# An antibody Fv against a MIT domain-containing protein

Target, a MIT domain-containing protein from Onchocercidae (possibly a single domain of it): MIVVKGSNEKTLAAVQLYRRAGKYLEAARIIFDIANDERLKQAEALRLKKLYVMGALLIEQYHEQNKSEIAKESTNKSDVRL

Starting Fv: VH: QVQLVQSGAEVKKPGSSVKVSCKASGGSSSNLAISWVRQAPGQGLEWMGWIISAYGKTNYAQKFQGRVIITADESSNTAYMELNSLKSEDTAVYYCAKIEGVFYFPVLRLFYNFFTIWGQGTMVTVSS VL: DIVLTQTPLSLPVSLGDQASISCRSSQSLLDSLGNNLLHWYLQKPGQSPKLLIYKASKQLSGVPDRFSGSGSGTDFTLKISRVEAEDLGVYFCSQDLQDSPATFGAGTKLELK

Backbone model:
């Protein structure tokens, strides 16, 4: 299990369990929820960017799991930015 | 830092319409997401509806369905709330508030309808 | 619509008192991630509402530690450990459970005796 440092270590560990189980959308929801909580607590921009990237990669893993049957998605209208 | 600046106070006659603007600064037009909340004098808060540009969608409270139109102009980063067929009980301060946490993937749509960023409010008075 | 019932509607206090405000929801506000989607605002006269507590117990940055939120499911409480003059005003609970219209409680006016 890869442990991400910070106040949300137990929650991020749960993300890794979901990811290993192939539940990528569930893991992504948790990551974006963590990112929003940390943003509201004025976490540093680099930390937030890392969380958003983790979430986006989980969405990409979801699409890889469901190969070619799901069109690639645009992220340009999301709040995913730093 | 996102700031929301609303248009000025309005005095209207019953039966007319009002269109309140809410200009967001510091944000992108592709992320324009605004909720509208009103407050009659001495009363509580009442959610009216929202627009989320990333979803291409609006959502209206049942009470206002058919009378409210919420739109956005992405080029000016401005949202609008138009309330038609005004009555005296529509006298209120109208607030816009920023919807944050918007993540748009067709398979995963997230946002939060609680607000840290509010406009200053627009008083709309409906009297004969 | 989800109804939020606040009690009391008026709460007279002396400065330095502890204060407790209740919000009861007509249905559970617990989401699939384990968050309670219940939030607390303070509105001072002539001002926009200000968020204090989100997701039942999470304190927004810059909010004094004397404010705390608790509760789960349908029953929630906002506590102020030592009321200061700047805390006077109207407190609203709100909910934003997914796929439901957002709603607010009627408010609790915190005022001096």
């Amino acid at each position: 299990m890869i442990v991400v440092k910070g106040s949300n270590e137990k929650t991020l560990a749960a993300v890794q369990l979901y990811r290993r189980a192939g539940k990528y959308l569930e893991a992504a929801r948790i990551i974006f929820d963590i990112a929003n909580d940390e943003r509201l607590k004025q976490a540093e921009a680099l930390r937030l960017k890392k969380l958003y990237v983790m979430g986006a990669l989980l969405i990409e893993q979801y699409h890889e799991q469901n190969k070619s049957e799901i069109a690639k998605e645009s992220t340009n209208k999301s709040d995913v930015r730093l | 830092q996102v700031q929301l600046v609303q248009s000025g106070a309005e005095v209207k006659k019953p039966g007319s319409s009002v269109k309140v603007s809410c200009k967001a600064s510091g944000g992108s037009s592709s992320n324009l997401a605004i909720s509208w909340v009103r407050q009659a004098p001495g009363q509580g808060l009442e959610w009216m509806g929202w627009i989320i540009s990333a979803y291409g969608k609006t959502n209206y409270a049942q009470k206002f369905q058919g009378r409210v139109i919420i739109t956005a102009d992405e080029s000016s980063n401005t949202a609008y709330m138009e309330l038609n067929s005004l009555k005296s009980e529509d006298t209120a301060v109208y607030y816009c508030a920023k919807i944050e946490g918007v993540f748009y993937f067709p398979v995963l749509r997230l946002f939060y309808n609680f607000f840290t960023i509010w406009g200053q409010g627009t008083m709309v008075t409906v009297s004969s | 619509d989800i109804v939020l019932t606040q009690t009391p509607l008026s709460l007279p206090v002396s400065l330095g008192d502890q204060a407790s405000i209740s919000c009861r929801s007509s249905q559970s506000l617990l989401d699939s991630l384990g968050n309670n989607l219940l939030h607390w605002y303070l509105q001072k006269p002539g001002q926009s509402p200000k968020l204090l507590i989100y997701k039942a117990s999470k304190q927004l940055s810059g909010v004094p530690d004397r404010f705390s939120g608790s509760g789960s499911g349908t029953d929630f409480t906002l506590k102020i450990s030592r009321v200061e003059a700047e805390d006077l005003g109207v407190y609203f609970c709100s909910q934003d459970l997914q796929d439901s219209p957002a709603t607010f409680g009627a408010g609790t006016k915190l005022e001096l005796k």

The starting site had two chemical faces. CDR-H3 of the heavy chain (HC) covered a largely hydrophobic helical surface, including target Leu25, Phe32, Tyr52, Ile59 and Tyr62. The light chain (LC) met acidic Asp33 and Asp37 with lysines, while both chains touched target Leu40.

Numbering runs sequentially along each chain, and residues without an HC or LC prefix belong to the target. All structures and effects on binding were computed, not measured. Each mutant was built on and compared with the template, the best design up to that point.

## CDR-H3 and the helical surface

HC Gly101Phe put a ring where glycine had only grazed Asn36 and Arg39. The mutant was predicted to bind less avidly than the template. The ring lay against Asn36, Arg39 and Leu40, so added contact alone was no benefit. The loop may have needed glycine's small size or flexibility.

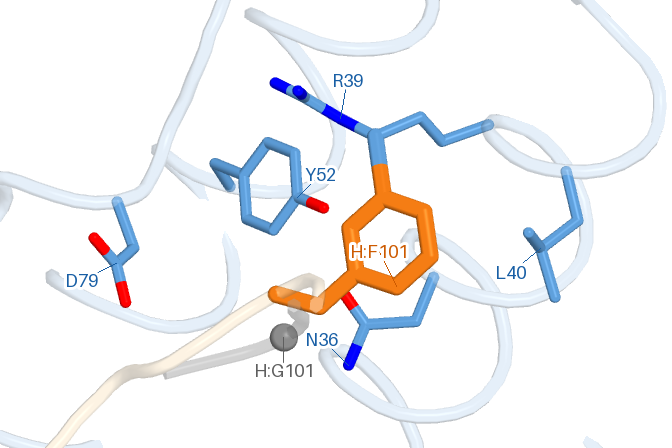
HC Gly101Phe near Asn36, Arg39 and Leu40, with the old side chain gray, the new one orange and target residues blue. These views use one predicted model apiece and draw its polar contacts as dashes; the discussion ignores those that don't recur across predictions.

HC Tyr104Leu changed a residue with no steady target contact. With it, modelled binding stayed about the same. The pose shifted: HC Leu104 and HC Val102 reached Phe32, while HC Phe103 and HC Phe105 left it. One set of hydrophobic contacts had apparently replaced another.

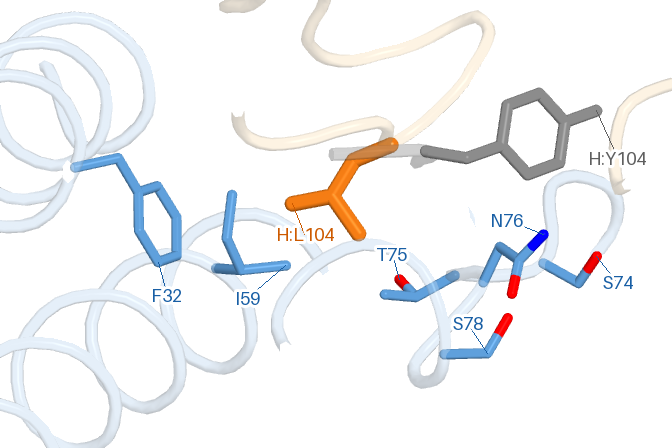
HC Tyr104Leu with target Phe32 and Ile59.

HC Glu100Ala and HC Phe105Trp came together. The glutamate had formed a salt bridge with Arg39, and the phenylalanine had rested on Phe32 and Ile59. The pair was predicted to be affinity-neutral. Tryptophan kept the same partners, and alanine hydrogen-bonded to Arg39 through its backbone, although HC Lys98 now lay near that like charge. Either the salt bridge was dispensable or other changes offset its loss.

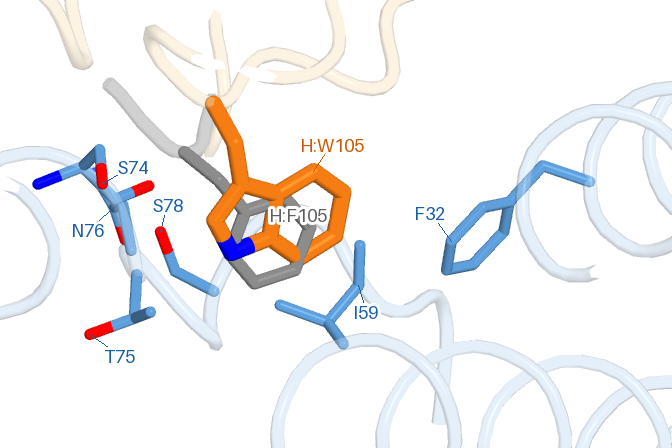
HC Phe105Trp with target Phe32 and Ile59.

## CDR-H3 and the surrounding loops

HC Gly101Asn was paired with LC Gln59Arg. The old residues had made only glancing contact, glycine with Asn36 and Arg39, glutamine with Lys41. The computed effect was to reduce binding. In a shifted pose, asparagine hydrogen-bonded to Asn36 and Arg39, while the new arginine stayed at the fringe of Lys41. This fitted a preference for glycine, though either mutation could have been responsible.

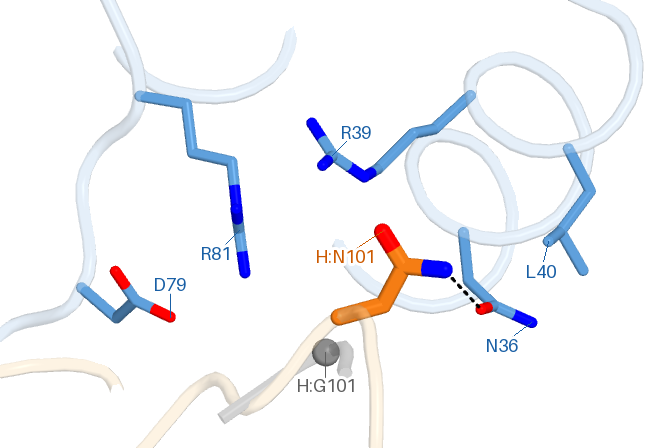
HC Gly101Asn with target Asn36 and Arg39.

HC Ser30Tyr and LC Leu60Lys replaced a serine without steady contact and a leucine that lay against Leu40. This mutant was expected to bind less avidly than the template. Tyrosine reached Asn76, Lys77 and Arg81, but lysine hardly met Leu40. Trading a hydrophobic contact for a charge may have cost more than the tyrosine supplied.

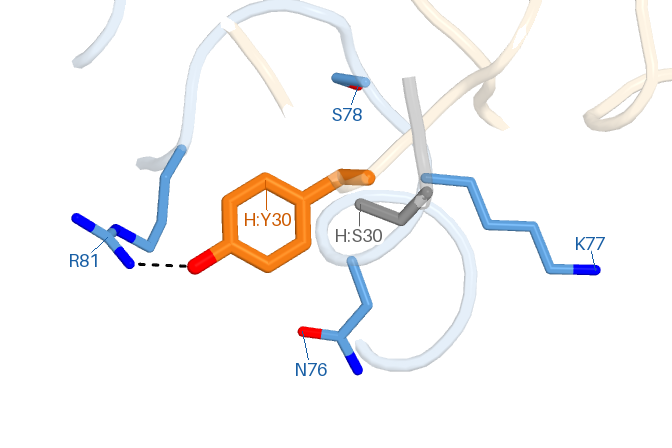
HC Ser30Tyr with target Asn76, Lys77 and Arg81.

HC Ala54Trp and LC Lys58Tyr changed an alanine with no stable partner and a lysine salt-bridged to Asp37. When both were applied, the predicted interaction weakened. Tryptophan found no partner either, tyrosine merely brushed Lys41, and CDR-H3 rearranged over Phe32. The lost charge pair was a plausible cause, though it was not tested alone.

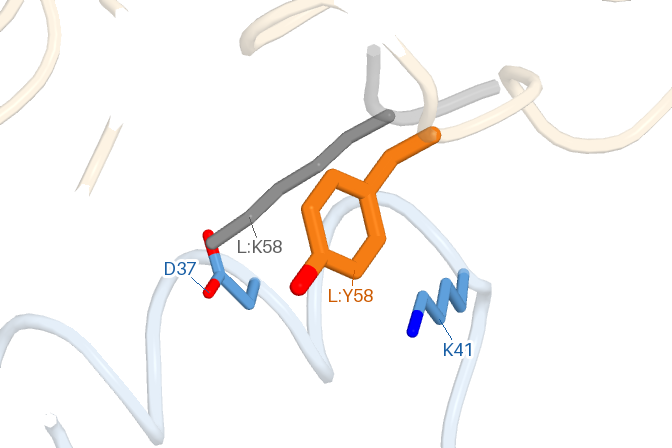
LC Lys58Tyr with target Asp37 and Lys41.

## The light-chain framework at Asp37

LC Tyr54Trp enlarged a framework residue that touched Leu40 and hydrogen-bonded to the backbone of Asp37. The prediction classed it as affinity-enhancing, and the mutant became the template. Tryptophan hydrogen-bonded to Asp37 and spread across Asp37, Leu40 and Lys41. The indole probably suited this patch because it offered a broader surface while retaining a hydrogen-bond donor.

The pose also shifted. In the new template, HC Tyr104 sat on Phe32 and Ile59, and CDR-H3 made backbone hydrogen bonds to the target's C-terminal tail.

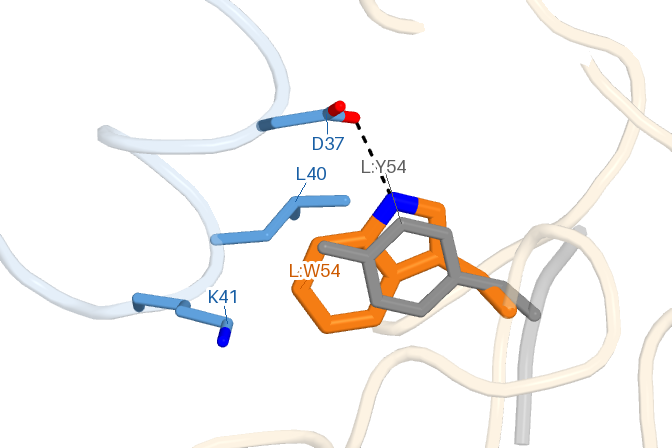
LC Tyr54Trp with target Asp37, Leu40 and Lys41.

## CDR-H3 around Ile59 and Glu73

HC Tyr104Trp and HC Pro106Asn were combined. Tyrosine had contacted Phe32, Ile59 and Asp79, and proline had touched Glu73. The pair did essentially nothing to predicted binding. Neither new residue held a steady contact, but HC Leu110 regained Arg29 and HC Tyr112 bonded to the Asn36 backbone, perhaps compensating.

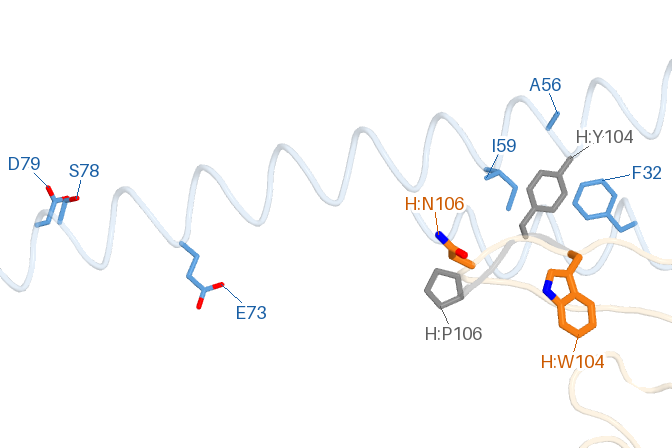
HC Tyr104Trp and HC Pro106Asn with target Phe32, Ile59, Glu73 and Asp79.

HC Pro106Val came with LC Leu60Glu, replacing the proline at Glu73 and a leucine that now only skirted Leu40. The mutant was predicted to bind far less avidly than the template. The complex could not be modelled reliably, so no contacts explained the result. Both charged replacements of LC Leu60 had now fared poorly, but each had a companion mutation.

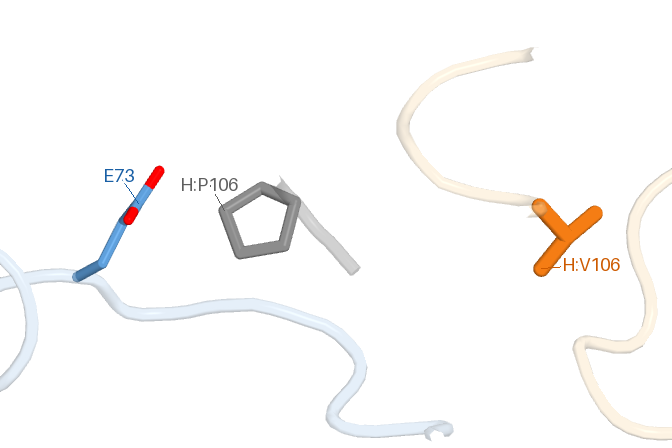
HC Pro106Val near target Glu73, with the mutant laid onto the template's pose.

HC Pro106Tyr altered the proline beside Glu73 on its own. Modelled binding weakened. Tyrosine reached Ile59, Tyr62 and Ile70, but the pose moved, with HC Val107 losing Tyr62 and HC Leu108 losing Arg29 and Phe32. Since asparagine had been tolerated in a pair, displacement of neighbors by the bulky ring seemed likelier than a strict need for proline.

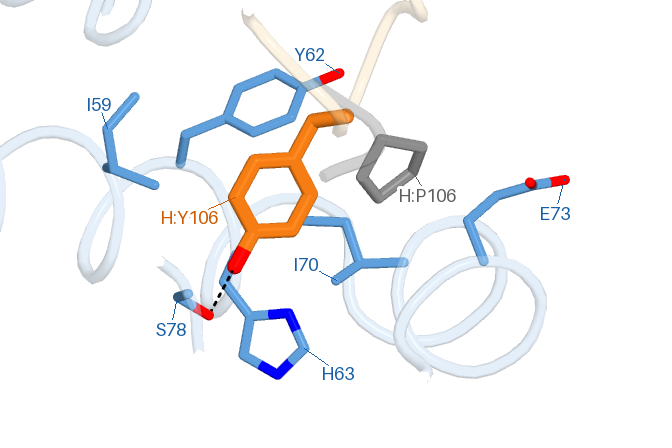
HC Pro106Tyr with target Ile59, Tyr62, Ile70 and Glu73.

HC Tyr104Phe removed the hydroxyl from the ring touching Phe32, Ile59 and Asp79. It was computed to be affinity-neutral. Phenylalanine kept Phe32 and Ile59 and exchanged Asp79 for Val80, suggesting that the hydroxyl contributed little in this template.

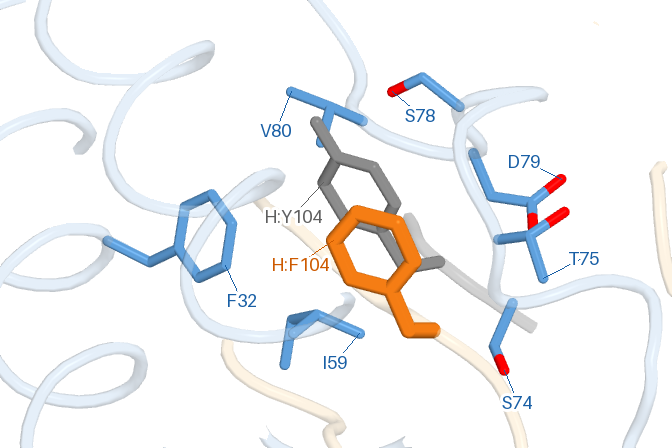
HC Tyr104Phe with target Phe32, Ile59, Asp79 and Val80.

## CDR-H3 and the C-terminal tail

HC Gly101Leu replaced a glycine that now shared a backbone hydrogen bond with Leu82. Its predicted effect was to reduce binding. The pose shifted, and leucine made no lasting contact. Aromatic, polar and aliphatic replacements had all fared worse, suggesting that this position was best left without a side chain.

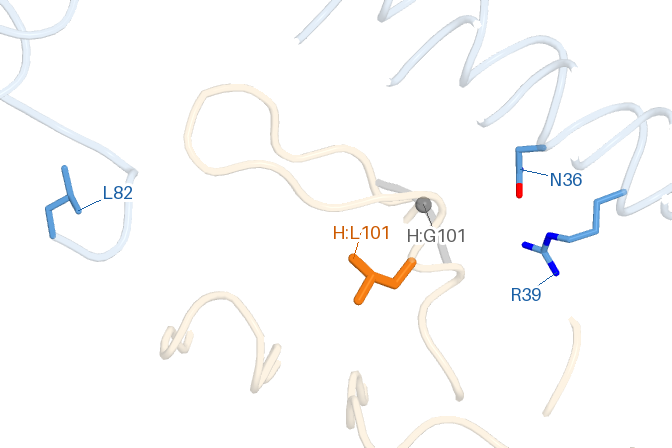
HC Gly101Leu with target Asn36, Arg39 and Leu82.

HC Phe103Tyr was paired with HC Thr116Asn. Phenylalanine had lain against Val80 and shared a backbone hydrogen bond with it, while threonine had scarcely reached Leu40. The mutant was expected to bind more avidly than the template, and both mutations were carried forward. Tyrosine kept the backbone bond and rested on Leu82, and asparagine settled against Leu40. HC Phe111 also gained Leu82, and HC Asn31 bonded to the Arg81 backbone. A better-enclosed tail may have explained the gain, but neither mutation could be credited alone.

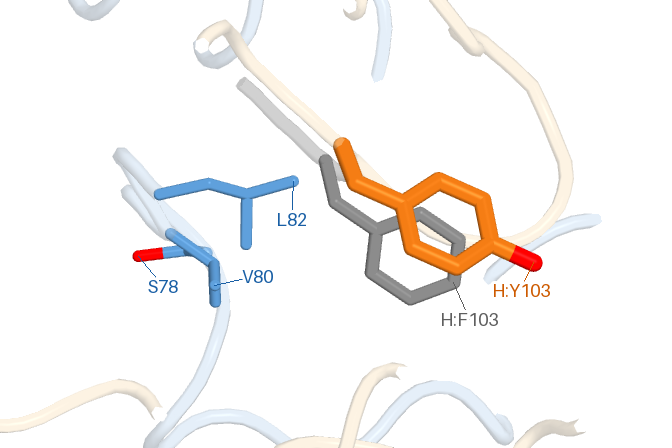
HC Phe103Tyr with target Val80 and Leu82.

## Phe32 and the acidic patch

HC Val102Pro and LC Asn35Asp changed a valine on Phe32 and Tyr52 and an asparagine hydrogen-bonded to Asp33. Together they weakened predicted binding greatly. Proline kept only Phe32, and aspartate put a negative charge beside Asp33. The shifted pose gained polar contacts to Arg29 but lost HC contacts with Arg81 and Leu82. Charge repulsion and a constrained loop backbone were both plausible causes.

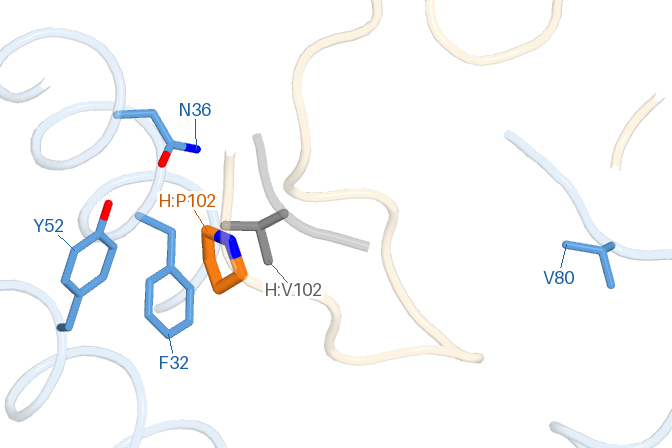
HC Val102Pro with target Phe32 and Tyr52.

HC Tyr104Leu was tried again, now that tyrosine lay on Phe32 and Ile59. The prediction was affinity-reducing. Leucine only grazed Ser78 and Asp79, and the pose shifted, breaking HC contacts with Arg81 and Leu82. The same mutation had been neutral when tyrosine lacked a steady partner, so its cost apparently depended on the template.

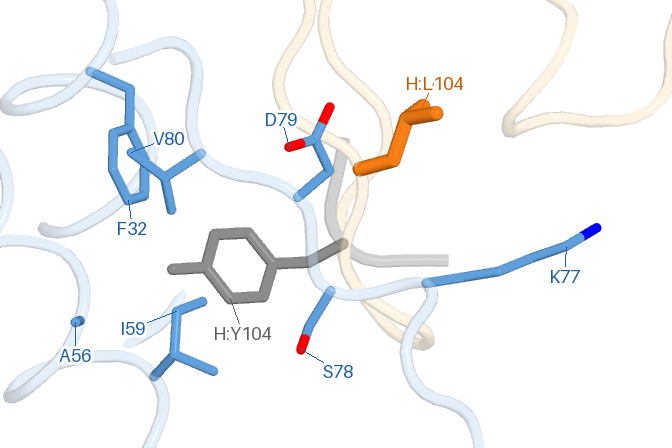
HC Tyr104Leu with target Phe32, Ile59, Ser78 and Asp79.

HC Tyr104Phe was combined with the reversion LC Trp54Tyr. The HC tyrosine had covered Phe32 and Ile59, and the tryptophan had spanned Asp37, Leu40 and Lys41. The computed effect was to reduce binding. The LC tyrosine lost Lys41, HC Phe104 gave way to HC Phe105 on the helices, and tail contacts were again lost. The earlier single mutants pointed to the reversion as the likelier cause, though they came from different templates.

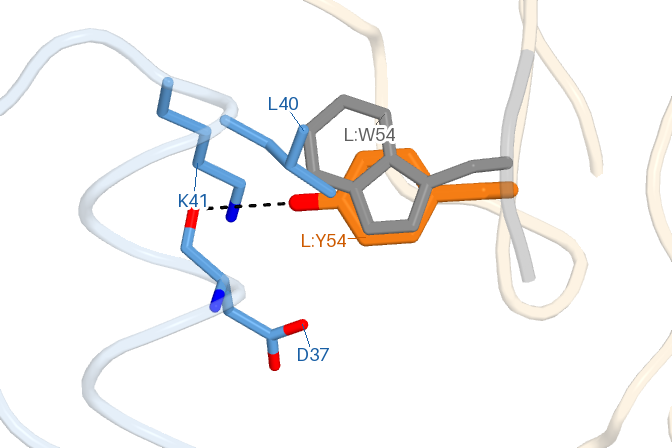
LC Trp54Tyr with target Asp37, Leu40 and Lys41.

## The whole interface

The best design carried LC Tyr54Trp, HC Phe103Tyr and HC Thr116Asn. It was predicted to bind far better than the starting Fv, with moderate confidence in the modelled interface.

Final Fv: VH: QVQLVQSGAEVKKPGSSVKVSCKASGGSSSNLAISWVRQAPGQGLEWMGWIISAYGKTNYAQKFQGRVIITADESSNTAYMELNSLKSEDTAVYYCAKIEGVYYFPVLRLFYNFFNIWGQGTMVTVSS VL: DIVLTQTPLSLPVSLGDQASISCRSSQSLLDSLGNNLLHWYLQKPGQSPKLLIWKASKQLSGVPDRFSGSGSGTDFTLKISRVEAEDLGVYFCSQDLQDSPATFGAGTKLELK

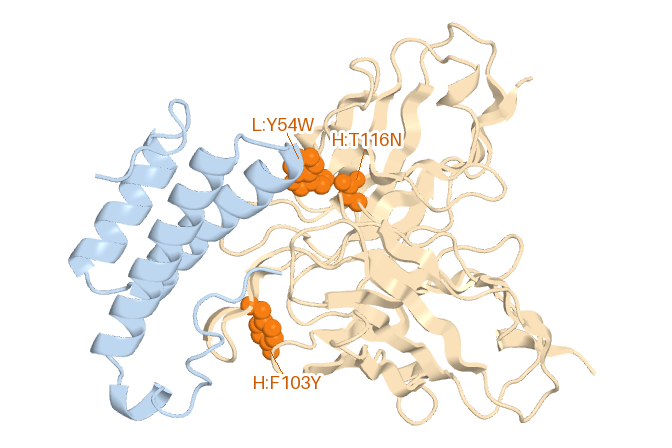
The final complex, with the target pale blue, the binder pale orange and side chains that differ from the start as orange spheres.

On the helical surface around Phe32 and Ile59, the predictions favored hydrophobic cover from HC Val102, HC Val107, HC Leu108 and HC Leu110, with an aromatic ring at HC 104 in the final pose. At Asp33 and Asp37, they favored donors and positive charges: LC Asn35, LC Lys55, LC Lys58, HC Tyr112 and especially LC Trp54, which also joined HC Phe114 and LC Leu60 around Leu40. Along the tail, they favored backbone pairing through HC Gly101 and HC Tyr103, the latter introduced together with HC Asn116.

The predictions disfavored the side chains tried at HC 101 and a bulky ring at HC 106. Paired mutants also argued, less firmly, against charge at LC 60, an acid beside Asp33, proline at HC 102 and loss of LC Lys58. New contacts often failed to improve predicted binding when existing ones were displaced.